# Designing an antibody against the mite allergen Gly d 2.01

How does an antibody grip a greasy surface that also carries charge? This site on Gly d 2.01, a group 2 allergen from Glycyphagus domesticus, mixes aliphatic side chains and prolines with aspartates, which are costly to bury without polar partners.

Target sequence: GKMNFTDCGHNEIKELSVSNCTGNYCVIHRGKPLTLDAKFDANQDTASVGLVLTAIIDGDIAIDIPGLETNACKLMKCPIRKGEHQELIYNIGEIPDATPEIKAKVKAQLIGEHGVLACGWVDGEVQE

Starting antibody Fv: VH: QVQLVESGGGVVRPGRSLRLSCAASGFTVSDYNMNWVRQAPGKGLEWVAYIRRGVSETYYRDSVKGRFTISRDDSKNTLYLQMNSLRTEDTAVYYCARGEYVEYEGKLPRLIMDVWGLGTTVTVSS VL: DIVMTQSPLSLSVTPGEPASISCRSSQSLVIIKGLSYLDWYLQKPGHSPQLLIYLASERFSGVPDRFSGSGSGTEYTLKISRVEAEDVGVYYCMQSLKKPYTFGQGTKLEIK

In silico complex, binder last:
Amino acid sequence: GKMNFTDCGHNEIKELSVSNCTGNYCVIHRGKPLTLDAKFDANQDTASVGLVLTAIIDGDIAIDIPGLETNACKLMKCPIRKGEHQELIYNIGEIPDATPEIKAKVKAQLIGEHGVLACGWVDGEVQE
Amino acid sequence: QVQLVESGGGVVRPGRSLRLSCAASGFTVSDYNMNWVRQAPGKGLEWVAYIRRGVSETYYRDSVKGRFTISRDDSKNTLYLQMNSLRTEDTAVYYCARGEYVEYEGKLPRLIMDVWGLGTTVTVSS
Amino acid sequence: DIVMTQSPLSLSVTPGEPASISCRSSQSLVIIKGLSYLDWYLQKPGHSPQLLIYLASERFSGVPDRFSGSGSGTEYTLKISRVEAEDVGVYYCMQSLKKPYTFGQGTKLEIK
Repeated sequence: GKMNFTDCGHNEIKELSVSNCTGNYCVIHRGKPLTLDAKFDANQDTASVGLVLTAIIDGDIAIDIPGLETNACKLMKCPIRKGEHQELIYNIGEIPDATPEIKAKVKAQLIGEHGVLACGWVDGEVQE
Repeated sequence: QVQLVESGGGVVRPGRSLRLSCAASGFTVSDYNMNWVRQAPGKGLEWVAYIRRGVSETYYRDSVKGRFTISRDDSKNTLYLQMNSLRTEDTAVYYCARGEYVEYEGKLPRLIMDVWGLGTTVTVSS
Repeated sequence: DIVMTQSPLSLSVTPGEPASISCRSSQSLVIIKGLSYLDWYLQKPGHSPQLLIYLASERFSGVPDRFSGSGSGTEYTLKISRVEAEDVGVYYCMQSLKKPYTFGQGTKLEIK
């Protein structure tokens, strides 16, 4: 559902939805599907878009989340033009059973040829 | 068979520029996080710069930020370090290093530098 | 930046005897119980560095079992149970928790 995310860019993200979550805190259950849906306004012309997901633990310890798709053009239409309304949909799938039960801020960044295209984060945790 | 080979080092005066190259074989550079690490004569190791796999996200130590640029060319399978406004304290052997993720019992991934090049020497002197 | 402090900076060991190298960090390298983002590297004379230990205690592929790592929080130790001539070089600890990644000063191991 719709998330009350925190902007870390220049308000490019207009709506962020995470499957089986709503509000300002997301509880992710191991074995349940996870889908990210971000709607944003492009701040640049770019032919390439990178996706970076980072877990921020204890307020300042940043862990890169590997194994995820980093080419956002597989998840949205590219190239993009400045001012266009855009939507990224990423079906991440199920969280592995061995994933530790942790609390983190998850920061999502979209990076174009001319810098950060969009940035937002959500507090959450992994359970079960 | 996995190998990294640096080149482009040399002797230059302060304020000049050099571009270091790191040619990779046995793997695709854009599939890995890539690092530059340097070692001043008689001194220890110092991490310099990082470029994230698959995207153009970079990070630099403060002493080189704004002067050095890490990049890669996928068509040549090569990592670069563009070094501008060189200073005497930049004198070092420069290594490129491949970052690999390892998982520990299915928990948080960990980045290691598992493959290192042979190094290339940069001397900045008047 | 996280400061990494090694001791001793130099040690001289009789072949076949044990060696122990300490590494201390200016802040904890542990995120969750049991995971310490501390690595050990060896640089043999005239060579580039090579990874020995990751996550404080995990031996990298091909590293002899006479090398072991331990510690948690801010204090870590590399031990060599029986030093061999091929172990000569400079040992570095490195934290990989926060960018910029930082190394200790190095510990030079020599054979008596």

All structures and binding outcomes here are computed, and none is measured in a laboratory. Numbering is sequential along each chain, and antibody residues are marked heavy or light. Each round is compared with the current lead, initially the starting design, which has no reliable placement on the target.

## Round 1

Heavy Gly106Glu alters a CDR-H3 glycine with no assignable contacts. What does it do to predicted affinity?

Prediction: It lowers it, and the change is dropped. The placement remains uncertain, so contacts cannot explain why.

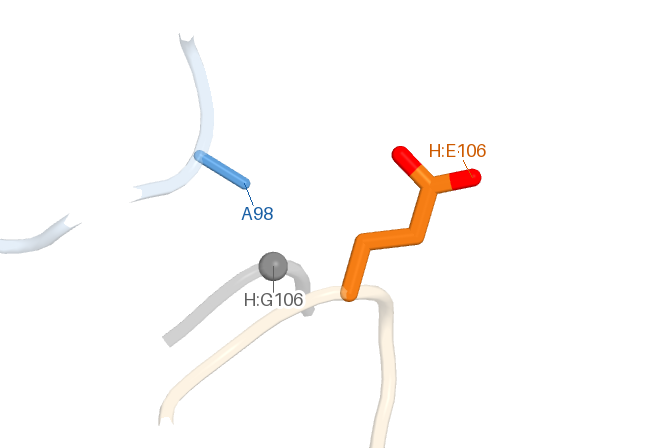
Heavy Gly106Glu with target Ala98, showing the old side chain in gray, the new in orange and the target in blue. Only one of the repeated predictions is pictured each time, with dashes for its possible hydrogen bonds; only those that persist from model to model count as bonds in the text.

## Round 2

Heavy Leu108Phe makes a CDR-H3 residue aromatic, and the leucine's partners are unknown. Does the variant outperform the current lead in modelled binding?

Prediction: No, they perform alike. The ring alone does not settle the antibody into position, and leucine stays.

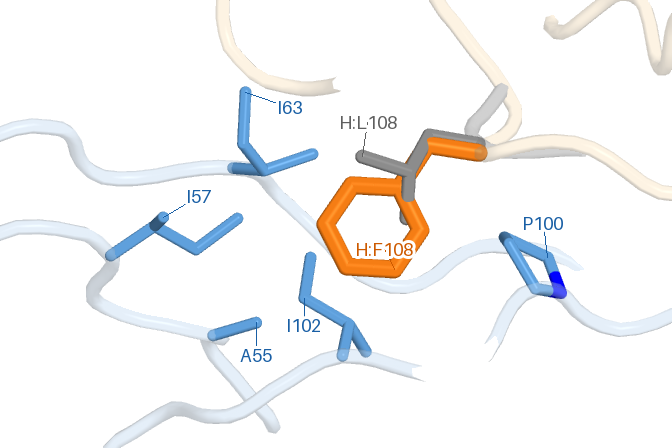
Heavy Leu108Phe with target Ala55, Ile57, Ile63, Pro100 and Ile102.

## Round 3

Heavy Pro109Ile replaces the neighbouring proline, also without defined contacts. True or false: the variant and the current lead are expected to bind about equally?

Prediction: True. Neither has a dependable placement, and proline stays.

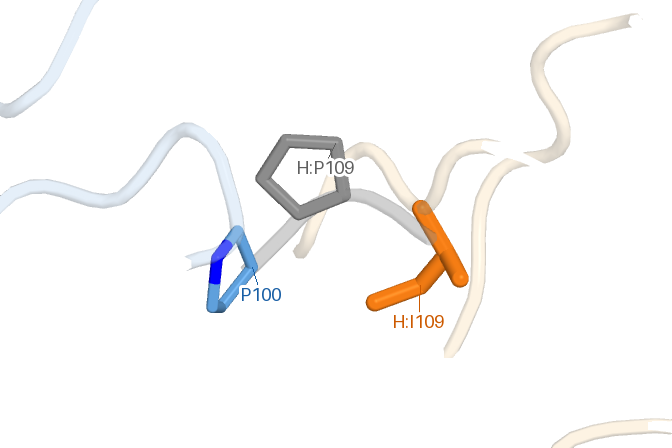
Heavy Pro109Ile with target Pro100, the old binder overlaid on the new pose.

## Round 4

Heavy Lys107Tyr trades a CDR-H3 charge, its partners unknown, for an aromatic ring. Does this compromise predicted binding?

Prediction: No, it is about the same. The complex remains ill-defined, and the change is set aside.

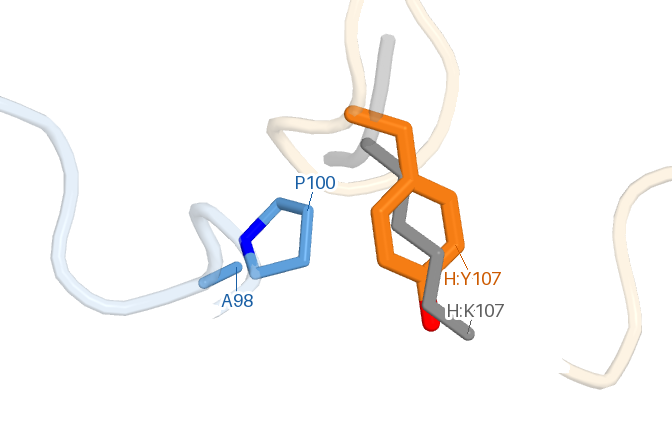
Heavy Lys107Tyr with target Ala98 and Pro100.

## Round 5

Heavy Arg52His shortens a CDR-H2 side chain with no established contacts. Does the variant retain, exceed or fall short of the current lead's computed binding?

Prediction: It exceeds it and becomes the current lead. A credible pose appears, with the histidine against target Val52. A compact, mostly neutral ring probably suits this nonpolar spot better than a long, charged arginine.

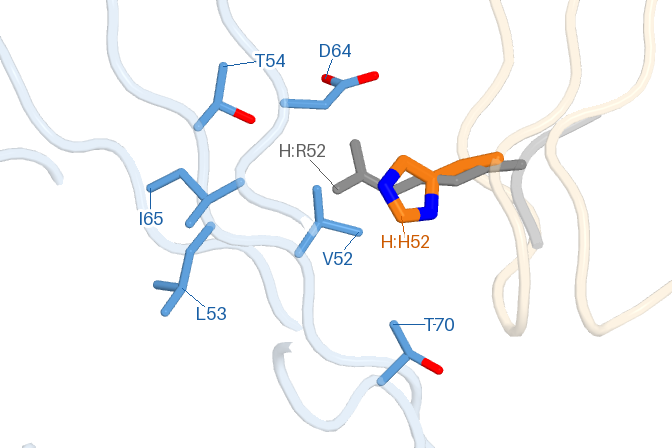
Heavy Arg52His with target Val52, Leu53, Thr54, Asp64, Ile65 and Thr70.

## Round 6

Heavy Pro109Tyr replaces a proline that now rests on target Pro66. Does it push predicted affinity up or down?

Prediction: Far down, so proline stays. The pose becomes unreliable, perhaps because tyrosine is too bulky here or the loop needs proline's rigidity.

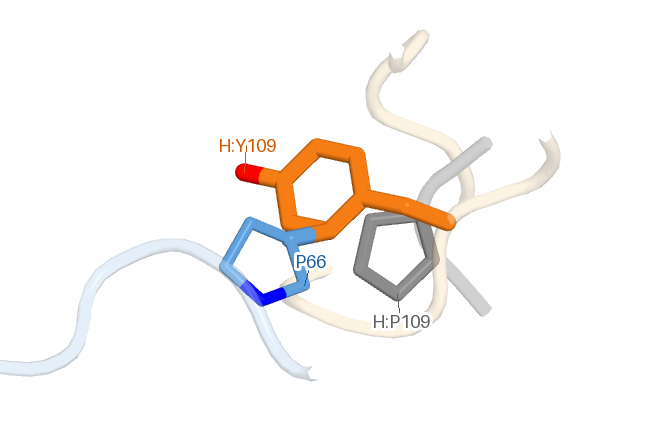
Heavy Pro109Tyr with target Pro66.

## Round 7

Heavy Gly106Glu and heavy Pro109Ile join light Tyr101Phe in CDR-L3. The glycine grazes target Ala98, the proline meets target Pro66, and the tyrosine has no consistent target contact. What happens to modelled affinity?

Prediction: It drops sharply, and all three are discarded. No clear pose survives. Losing the proline is a plausible cause, given round 6, but no change is isolated here.

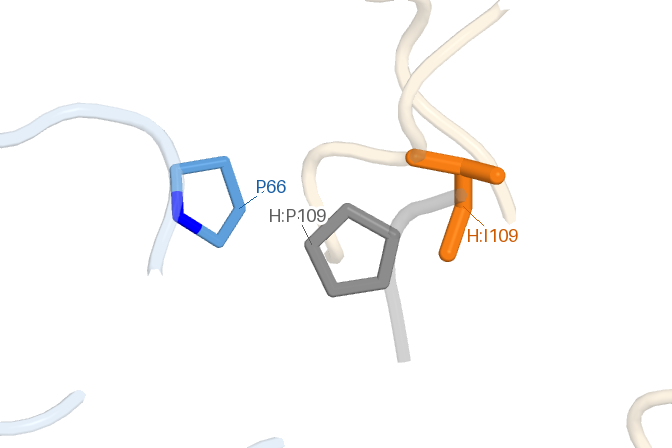
Heavy Pro109Ile with target Pro66.

## Round 8

Heavy Gly106Glu and heavy Leu108Phe accompany light Ile32Ser in CDR-L1. The glycine brushes target Ala98, while the leucine and isoleucine lie against target Pro100. Is this variant predicted to bind better than the current lead?

Prediction: No, they perform alike, and the lead stands. The glutamate leans on target Ala98, the phenylalanine reaches target Ile57, Ile63, Pro100 and Ile102, and the serine hydrogen-bonds to target Asp58.

Elsewhere, heavy Asn33 hydrogen-bonds to target Asp64, and light Lys33 engages target Pro100 and the Glu101 backbone, but light Lys98 leaves target Ile61. Lost nonpolar packing may offset the gains.

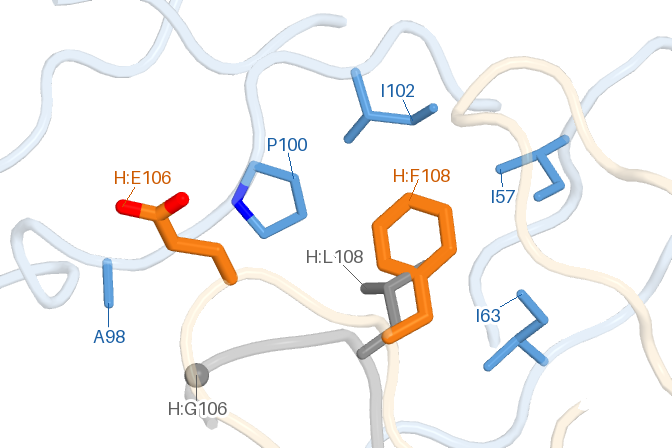
Heavy Leu108Phe and Gly106Glu with target Ile57, Ile63, Ala98, Pro100 and Ile102.

## Round 9

Heavy Tyr101His replaces a CDR-H3 tyrosine that hydrogen-bonds to target Asp64 and lies against it and target Pro66. True or false: predicted binding stays about equal?

Prediction: False; it is far worse, and tyrosine stays. The placement becomes uncertain. Histidine may be too short to serve both the aspartate and the proline.

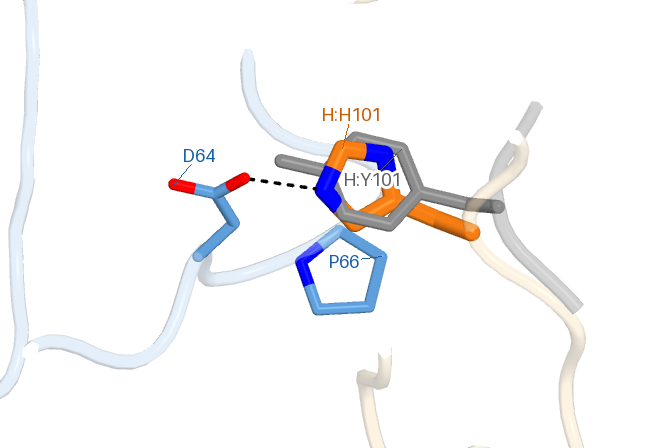
Heavy Tyr101His with target Asp64 and Pro66.

## Round 10

Heavy His52Tyr enlarges the ring that touches target Val52. Does this compromise computed binding?

Prediction: Yes, severely, so histidine stays. There is no longer a trustworthy pose. Arginine and tyrosine both fare worse than histidine, suggesting limited room here.

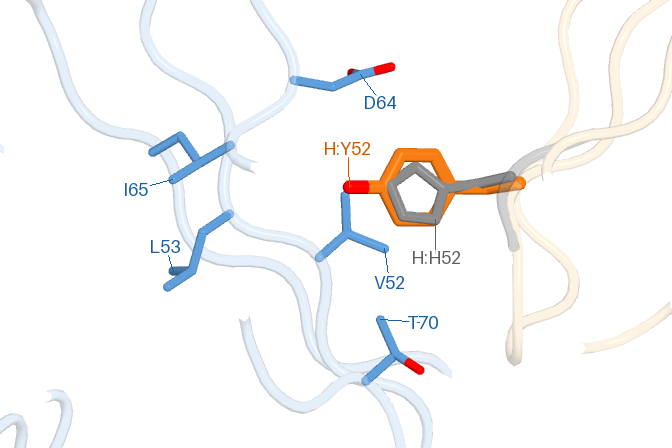
Heavy His52Tyr with target Val52, Leu53, Asp64, Ile65 and Thr70.

## Round 11

Heavy Glu57Val in CDR-H2 joins heavy Gly106Glu and Leu108Phe. Heavy Glu57 touches target Val52 and hydrogen-bonds to target Gln109, the glycine skims target Ala98, and the leucine meets target Pro100. Does modelled binding match, exceed or fall short of the current lead's?

Prediction: It exceeds it, and all three changes carry forward. The valine sits against target Ile111, the phenylalanine covers target Ile63, Pro100 and Ile102, and heavy Glu106 has no lasting target contact.

Better hydrophobic matching may explain the gain. Comparison with round 8 hints at the valine, but that variant also changed the light chain, so the credit stays with the combination.

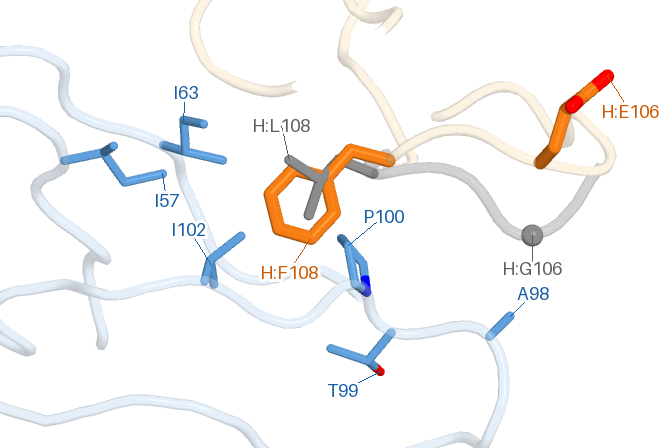
Heavy Leu108Phe and Gly106Glu with target Ile57, Ile63, Ala98, Thr99, Pro100 and Ile102.

## Round 12

Light Ser36Asn alters a CDR-L1 residue with no regular target partner. Does predicted affinity move up or down?

Prediction: Slightly up, making this the current lead. Asparagine has no regular partner either, so contacts do not explain the small gain.

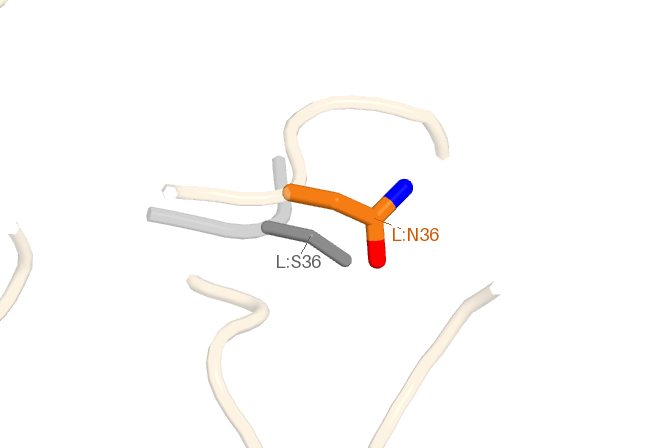
Light Ser36Asn, with no target residue near enough to draw.

## Round 13

Light Lys98His replaces a CDR-L3 lysine that forms a salt bridge with target Asp60 and lies along target Ile61. What does it do to expected affinity?

Prediction: It lowers it greatly, and lysine stays. The antibody loses its defined position, probably because histidine lacks lysine's reach and dependable positive charge.

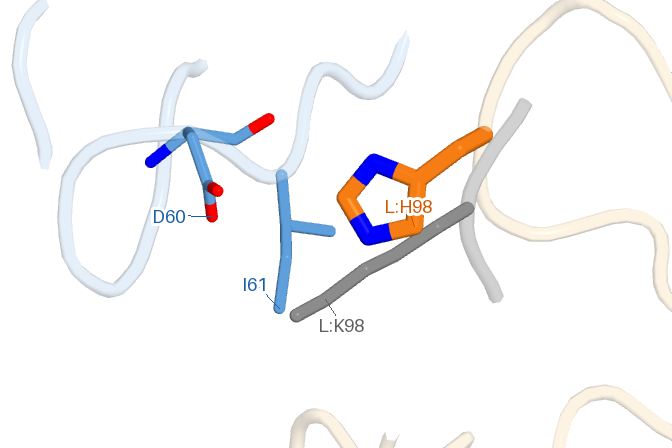
Light Lys98His with target Asp60 and Ile61.

## Round 14

Light Leu97Val shortens another CDR-L3 side chain touching target Ile61. Does it outperform the current lead in computed binding?

Prediction: No, it underperforms and is dropped. Valine still touches target Ile61, but heavy Tyr50 loses its hydrogen bond to target Asp64, and heavy Val55 leaves target Thr70 and Ile111. Meanwhile, heavy Arg53 gains a salt bridge with target Asp64, and heavy Tyr104 meets target Pro66 and Pro96. The shorter side chain may shift the whole interface unfavorably.

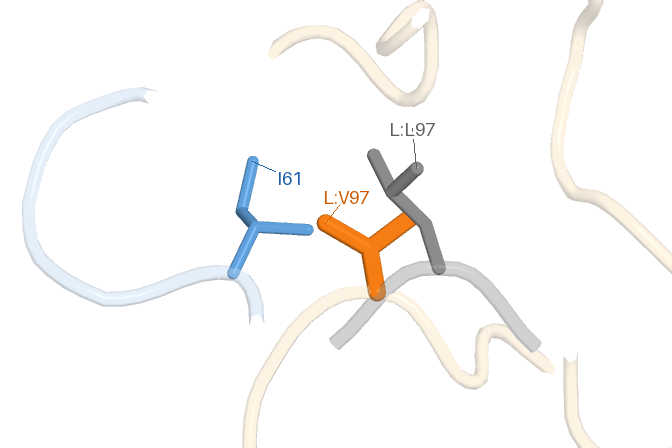
Light Leu97Val with target Ile61.

## Round 15

Heavy Arg53Trp and Val55Lys in CDR-H2 accompany light Ile31Val in CDR-L1. The arginine hydrogen-bonds to the backbone of target Leu68 and touches target Thr70. Heavy Val55 nestles among target Gly50, Val52, Thr70 and Ile111, while light Ile31 meets target Ile61 and Ile63. Is predicted binding compromised?

Prediction: Yes, heavily, and none is kept. No convincing pose remains. Placing lysine in a largely nonpolar patch could be costly, though any of the changes may contribute.

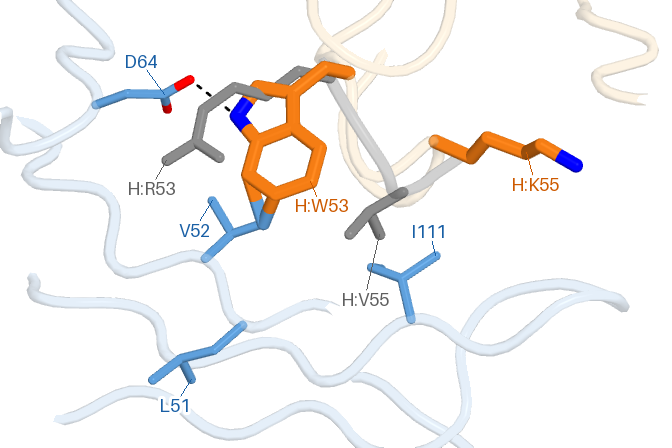
Heavy Arg53Trp and Val55Lys with target Leu51, Val52, Asp64 and Ile111, the old binder overlaid on the new pose.

## Round 16

Heavy Val102Gly and Arg110Gly in CDR-H3 join light Val30Leu in CDR-L1. None of the old residues consistently touches the target. True or false: modelled binding stays about equal?

Prediction: False; it is worse, and the lead stands. The new residues also lack consistent contacts. Heavy Phe108 moves from target Ile102 to Pro66, heavy Pro109 leaves target Pro66, and heavy Val55 leaves target Ile111, while heavy Asn33 and Tyr101 gain contact with target Asp64. The glycines may loosen the loop, but their effect is not isolated.

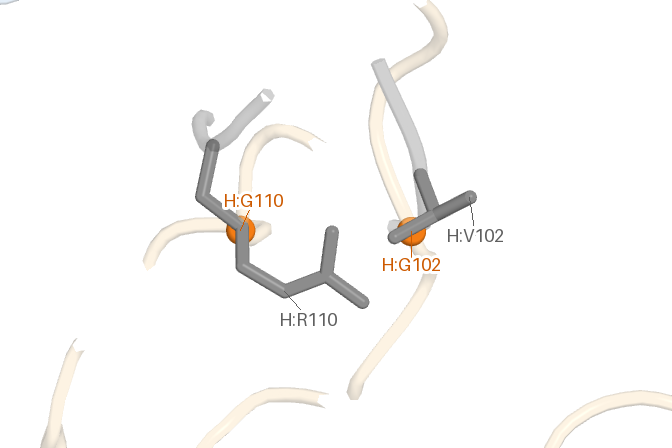
Heavy Val102Gly and Arg110Gly, with no target residue near enough to draw.

## What this target wants

The best design comes from round 12 and carries heavy Arg52His, Glu57Val, Gly106Glu and Leu108Phe, plus light Ser36Asn. It is predicted to bind far better than the start, with moderate confidence in its interface.

Final sequence: VH: QVQLVESGGGVVRPGRSLRLSCAASGFTVSDYNMNWVRQAPGKGLEWVAYIHRGVSVTYYRDSVKGRFTISRDDSKNTLYLQMNSLRTEDTAVYYCARGEYVEYEEKFPRLIMDVWGLGTTVTVSS VL: DIVMTQSPLSLSVTPGEPASISCRSSQSLVIIKGLNYLDWYLQKPGHSPQLLIYLASERFSGVPDRFSGSGSGTEYTLKISRVEAEDVGVYYCMQSLKKPYTFGQGTKLEIK

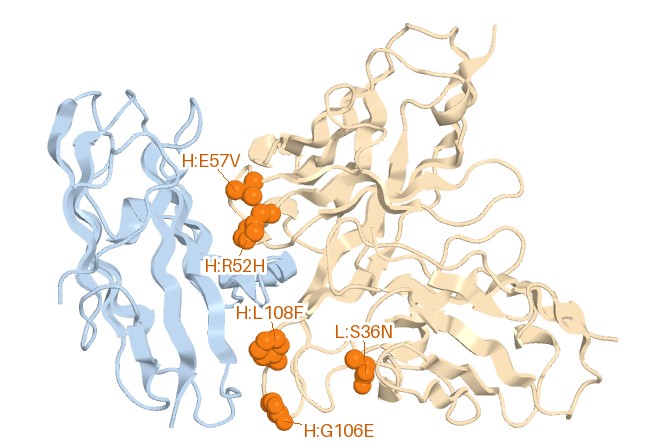
The final complex, with the target pale blue, the binder pale orange and the changed side chains as orange spheres.

The predictions favor nonpolar cover across the site. In CDR-H2, that means a compact histidine at heavy 52 against target Val52, with valines at heavy 55 and 57 against target Ile111. In CDR-H3, it means heavy Tyr101 and Pro109 on target Pro66, with heavy Phe108 over target Pro100 and Ile102. Light Ile31 and Leu97 cover target Ile61, and light Ile32 meets target Pro100. Support for the valines, phenylalanine and isoleucines comes only from contacts and combined changes.

The favored design also supplies polar partners: the long, positive light Lys98 for target Asp60, heavy Tyr50 for target Asp64, and heavy Arg53 for the backbone of target Leu68.

The predictions argue against larger residues at heavy 52, histidine at heavy 101 or light 98, tyrosine at heavy 109, and shortening light 97. More tentatively, they discourage charge at heavy 55 and extra glycines in CDR-H3.